Antibody variants against a Synechococcus DUF2555 protein

The starting design is an antibody Fv that sits across loops and helices of its target, a DUF2555 domain-containing protein from an unclassified Synechococcus. All structures and binding changes here are computed by a model, not measured.

Target: MSATPITPERLAAFDEAAIAELAQRLDDDDYPNPFEALQDWHLIRALAIHRPELARPYVHLVDQEPFDEE

Starting design: VH: EVQLVQSGAEVKKPGSSVKVSCKASGGTFRNSAFSWVRQAPGQGLEWMGVILILYDRINYAQKFQGRVTITADESTSTAYMELSSLRSEDTAVYYCARILMESREGASWGQGTLVTVSS VL: NFMLTQPHSVSESPGKTVTISCTRSSGKKIGRLLQWYQQRPGSAPTTVIYEYKKRSSGVPDRFSGSIDSSSNSASLTISGLKTEDEADYYCQSMDTRFGYSVFGGGTKLTVL

H: and L: mark the antibody's heavy and light chains, each numbered sequentially, and unprefixed residues belong to the target. The heavy chain gathers around the hydrophobic Phe35 and Leu38. The light chain follows the stretch from Asp29 to Pro34 and reaches the acidic tail near Glu65. Each candidate is made from the best design so far, the working design, and compared with it.

1. L:Leu33 lies against Asn33 and Pro34 and shares a backbone hydrogen bond with Tyr31. What happens to binding with threonine in place of L:Leu33? Predicted binding increases, and this becomes the working design. Threonine trades those contacts for packing on Pro32, which L:Arg32 now also meets. A smaller, more polar side chain probably suits this loop better.

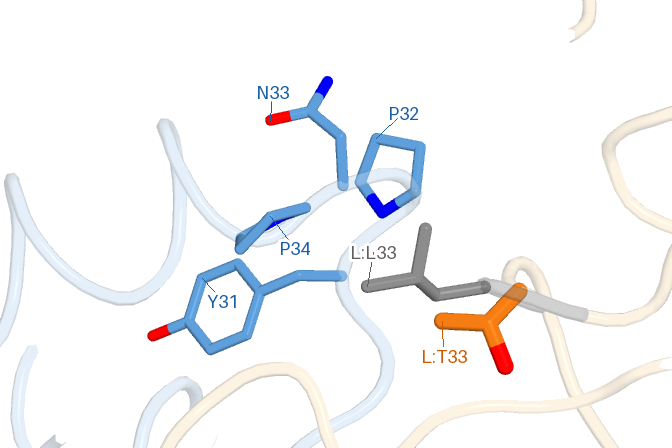
Threonine (orange) in place of L:Leu33 (gray), with the target's Tyr31 to Pro34 in blue. Throughout, dashed lines are the polar contacts of just the one model drawn; the text goes by what most predictions agree on, which may be fewer bonds.

2. L:Arg32 touches Asp30 and Pro32, and its backbone hydrogen-bonds to Asp30. With aspartate in place of L:Arg32, does the candidate retain, exceed or fall short of the working design's binding? It is predicted to fall far short and is set aside. The model cannot place it reliably, so its contacts are unknown, though repulsion from Asp30 and its acidic neighbors is a plausible cause.

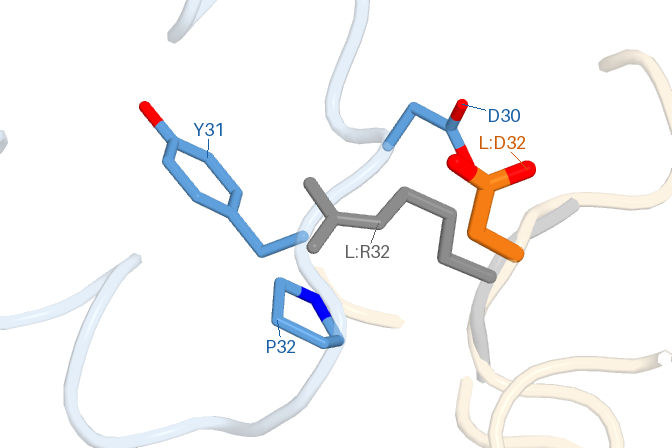
Aspartate in place of L:Arg32, overlaid on the earlier pose beside Asp30, Tyr31 and Pro32.

3. H:Asn59 rests on Phe67, H:Arg104 forms a salt bridge with Glu36, and L:Phe98 grazes the tail. Are tyrosines in place of H:Asn59 and H:Arg104, with leucine in place of L:Phe98, predicted to strengthen or weaken binding? They are predicted to weaken it, so none is kept. H:Tyr59 hydrogen-bonds to Arg45, H:Tyr104 covers Asn33 to Phe35, and L:Leu98 meets Gln64. However, the antibody shifts, and H:Leu52 leaves Pro34, Phe35 and Phe67. That loss may outweigh the gains, but no single mutation can be blamed.

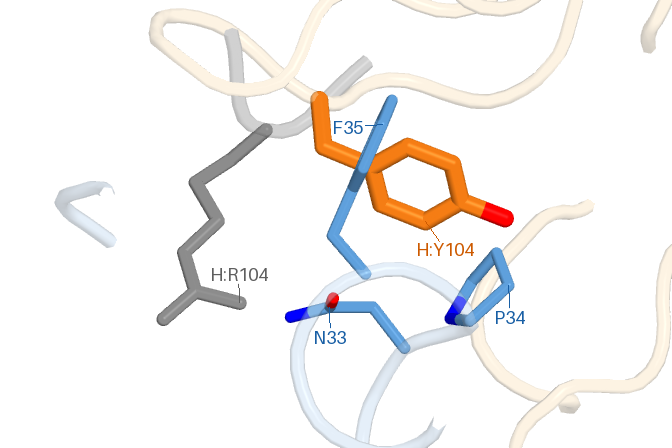
Tyrosine in place of H:Arg104 near Asn33 to Phe35, with the earlier binder overlaid on the new pose.

4. L:Phe98 only brushes Glu65, Pro66 and Phe67. How does binding respond to lysine in place of L:Phe98? It increases in the model, and the mutation is carried forward. Lysine itself just skims Phe67 and Asp68, so the gain may come from longer-range attraction to the acidic tail.

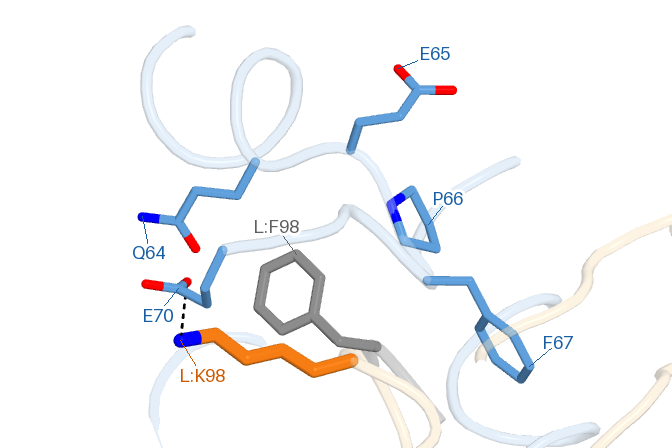
Lysine in place of L:Phe98, near Gln64 to Phe67 and Glu70.

5. L:Thr96 hydrogen-bonds to Asp29 and nestles against Tyr31, Asn33 and Pro34. Does serine in place of L:Thr96 match, exceed or fall short of the working design? Predicted binding is about the same, and threonine stays. Serine bonds instead to the backbone of Tyr31 and Asn33, which may make up for the lost contacts.

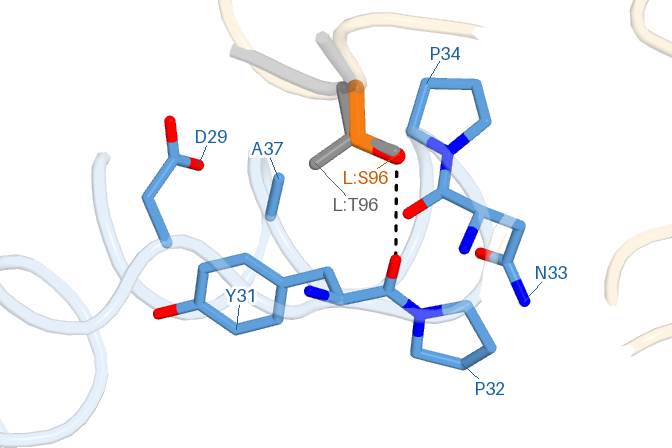
Serine in place of L:Thr96, among Asp29, Tyr31, Asn33 and Pro34.

6. L:Gly99 scarcely reaches Phe67. Is tyrosine in place of L:Gly99 expected to strengthen or weaken binding? It is expected to weaken it greatly, so glycine remains. The tyrosine bonds to the Pro34 backbone and contacts Pro34, Leu38, Pro66 and Phe67. Meanwhile H:Val50 and H:Leu52 lose Phe67, and H:Arg57 loses its bond to the Pro66 backbone. The ring seems to wedge the tail away from the heavy chain.

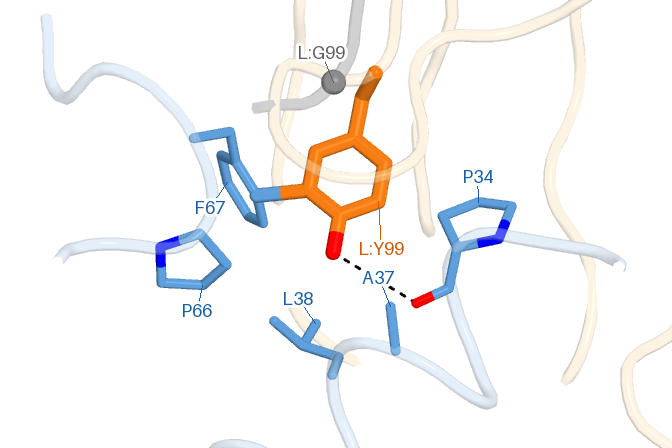
Tyrosine in place of L:Gly99, with Pro34, Leu38, Pro66 and Phe67.

7. H:Tyr55 lies over Phe35, Leu38 and His42. What does threonine in place of H:Tyr55 do to binding? Computed binding decreases, and tyrosine is kept. Threonine makes only faint contact with Leu38 and is probably too short to cover this helical surface.

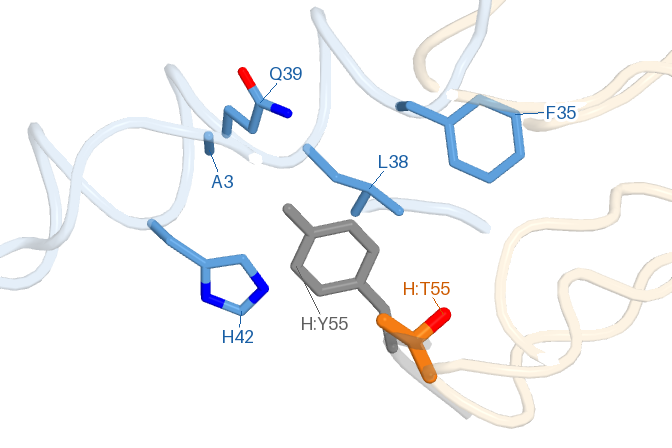
Threonine in place of H:Tyr55, facing Phe35, Leu38 and His42.

8. L:Lys28 forms a salt bridge with Asp29, L:Thr96 hydrogen-bonds to that same residue, and L:Lys98 skims the tail. With arginine in place of L:Lys28, leucine in place of L:Thr96 and tryptophan in place of L:Lys98, does the candidate match, exceed or trail the working design? Its predicted binding trails far behind, and it is dropped. L:Arg28 makes no salt bridge, L:Leu96 extends to Ala37 and bonds to Asp29 through its backbone, and L:Trp98 hardly meets Gln64 and Pro66. Weaker charge pairing and added bulk may both contribute, but their effects cannot be separated.

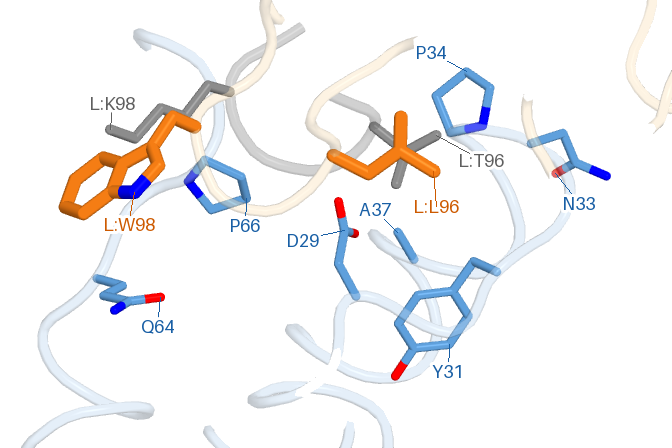
Leucine in place of L:Thr96 and tryptophan in place of L:Lys98, with Asp29, Tyr31, Ala37, Gln64 and Pro66.

9. L:Arg32 still rests against Asp30 and Pro32. Is histidine in place of L:Arg32 predicted to strengthen or weaken binding? Neither: predicted binding stays about level, and arginine remains. Histidine keeps the backbone bond and packing at Asp30, suggesting that a full positive charge is dispensable here.

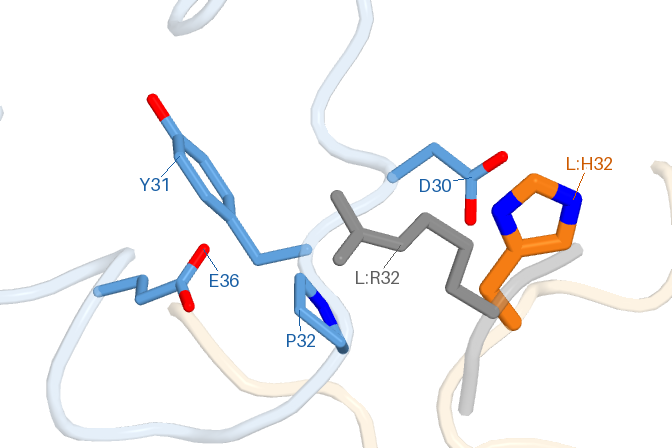
Histidine in place of L:Arg32, beside Asp30, Tyr31 and Pro32.

10. What happens to binding with leucine in place of L:Arg32, at the same contact with Asp30 and Pro32? It stays roughly put in the model, and the working design stands. Leucine lies along Asp30, Tyr31 and Pro32 with the backbone bond intact. That bond probably matters more than the side chain, provided the side chain is not acidic.

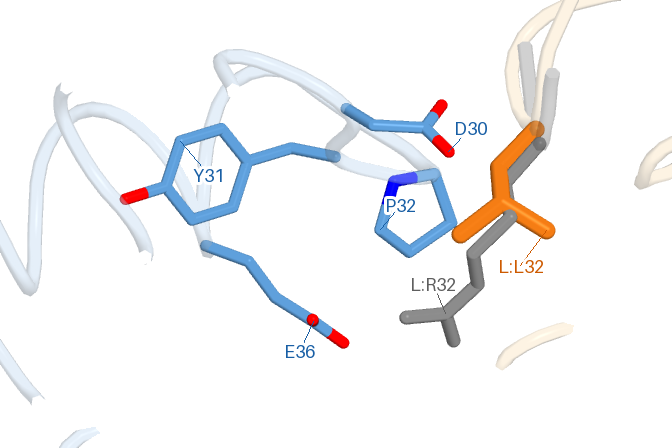
Leucine in place of L:Arg32, beside Asp30, Tyr31 and Pro32.

11. L:Lys98 lightly touches Phe67 and Asp68. Does serine in place of L:Lys98 retain, exceed or fall short of the working design's binding? It is predicted to fall short, so lysine stays. Serine makes the same slight contacts, supporting the idea that lysine contributes through its charge.

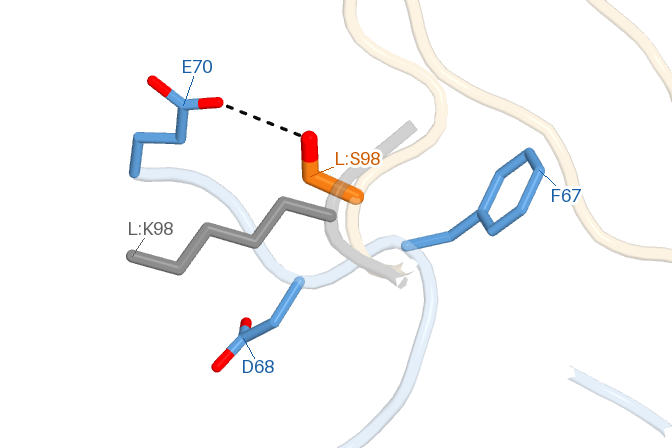
Serine in place of L:Lys98, near Phe67, Asp68 and Glu70.

12. H:Ile58 grazes Phe67, H:Ile99 grazes Phe35, and L:Asp95 sits near the similarly charged Asp29. Do valine in place of H:Ile58, leucine in place of H:Ile99 and glutamate in place of L:Asp95 strengthen or weaken binding? They are predicted to strengthen it, and all enter the working design. H:Leu99 settles against Phe35, while H:Val58 remains peripheral and L:Glu95 still faces Asp29. Closer packing on Phe35 could explain the gain, although no candidate isolates it.

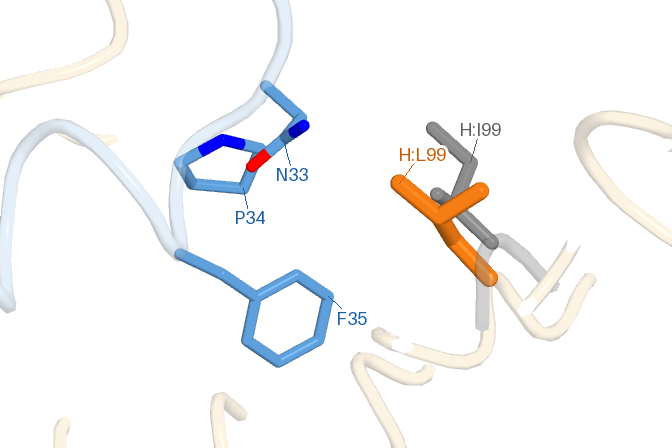
Leucine in place of H:Ile99, with Asn33, Pro34 and Phe35.

13. L:Thr96 bonds to Asp29 and fits against Tyr31, Asn33 and Pro34. How does binding change with histidine in place of L:Thr96? Predicted binding decreases, and threonine is kept. Histidine bonds to the Tyr31 backbone and reaches Ala37, but gives up Asp29 and Pro34. Serine loses those contacts without penalty, so the ring's bulk is the likelier problem.

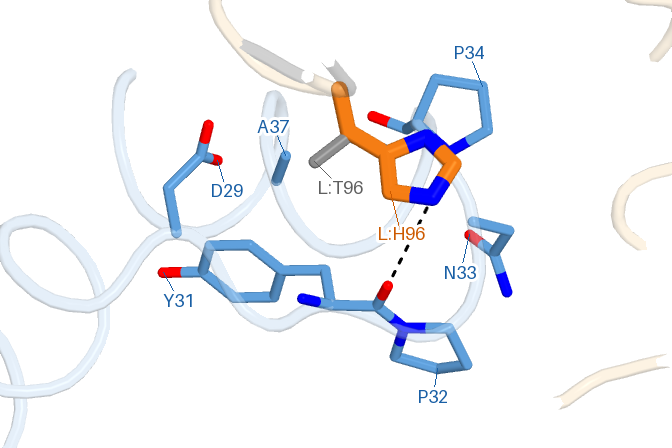
Histidine in place of L:Thr96, among Asp29, Tyr31, Asn33 and Ala37.

14. H:Met101 contacts Ser2, Ala3 and Phe35. Does leucine in place of H:Met101 match, exceed or trail the working design? It roughly matches it in computed binding, and methionine stays. Leucine loses Ala3 but holds Ser2 and Phe35, so either hydrophobic side chain appears adequate.

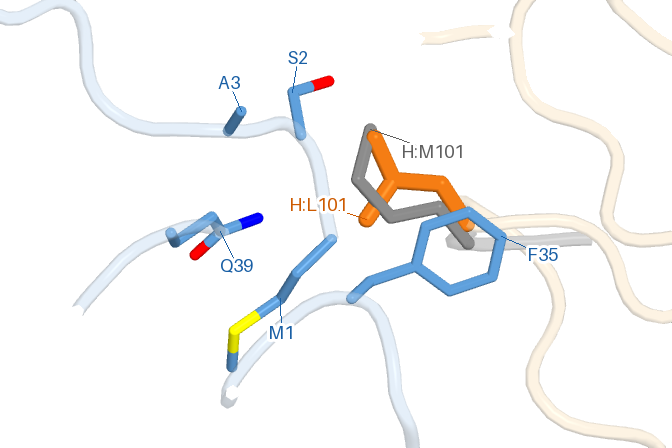
Leucine in place of H:Met101, near Ser2, Ala3 and Phe35.

15. L:Thr33 leans on Pro32. Is asparagine in place of L:Thr33 predicted to strengthen or weaken binding? It is predicted to strengthen it, and the mutation is adopted. Asparagine keeps the packing and adds a hydrogen bond to the Pro32 backbone, probably because its amide reaches farther than threonine's hydroxyl.

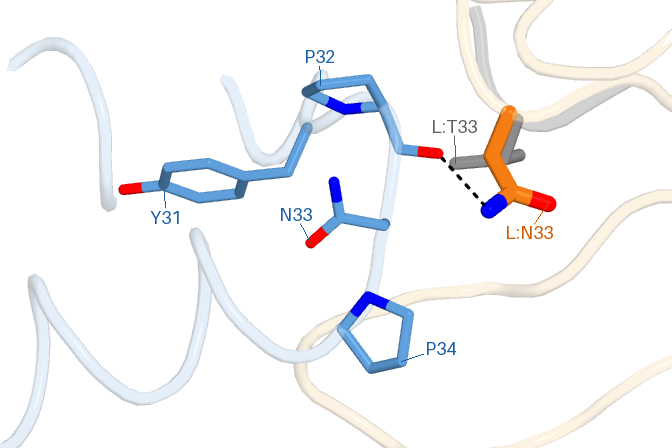
Asparagine in place of L:Thr33, alongside Tyr31 to Pro34.

Candidate 15 is the best overall, with a confidently modelled interface and far better predicted binding than the start. It carries H:Val58, H:Leu99, L:Asn33, L:Glu95 and L:Lys98.

Final design: VH: EVQLVQSGAEVKKPGSSVKVSCKASGGTFRNSAFSWVRQAPGQGLEWMGVILILYDRVNYAQKFQGRVTITADESTSTAYMELSSLRSEDTAVYYCARLLMESREGASWGQGTLVTVSS VL: NFMLTQPHSVSESPGKTVTISCTRSSGKKIGRNLQWYQQRPGSAPTTVIYEYKKRSSGVPDRFSGSIDSSSNSASLTISGLKTEDEADYYCQSMETRKGYSVFGGGTKLTVL

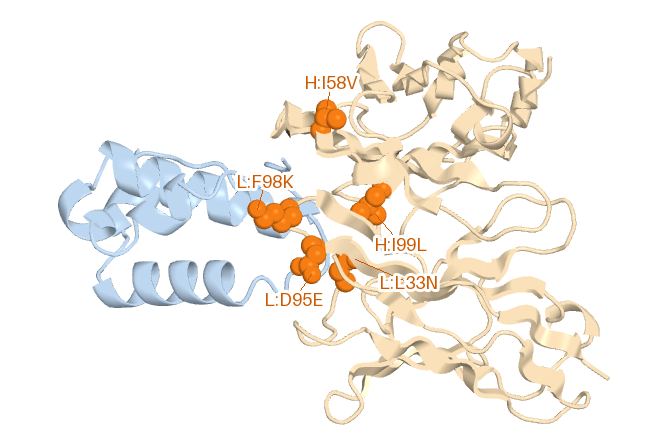
The final complex, with the target pale blue, the binder pale orange and side chains that differ from the start as orange spheres.

The predictions favor a binder that covers Pro34, Phe35, Leu38 and Phe67 with hydrophobic side chains. H:Val50, H:Leu52 and H:Leu99 supply these, along with the large ring of H:Tyr55 and methionine or leucine at H:101. H:Arg57 and L:Arg97 add polar links to the tail, though neither is varied. On the light chain, the model prefers a hydrogen-bonding amide at L:33, a small hydroxyl side chain at L:96 and a positive charge at L:98, while L:32 accepts arginine, histidine or leucine. It disfavors aspartate at L:32, a short side chain at H:55, bulk at L:96 or L:99, and new contacts that come at the cost of the heavy chain's packing on Phe35 and Phe67.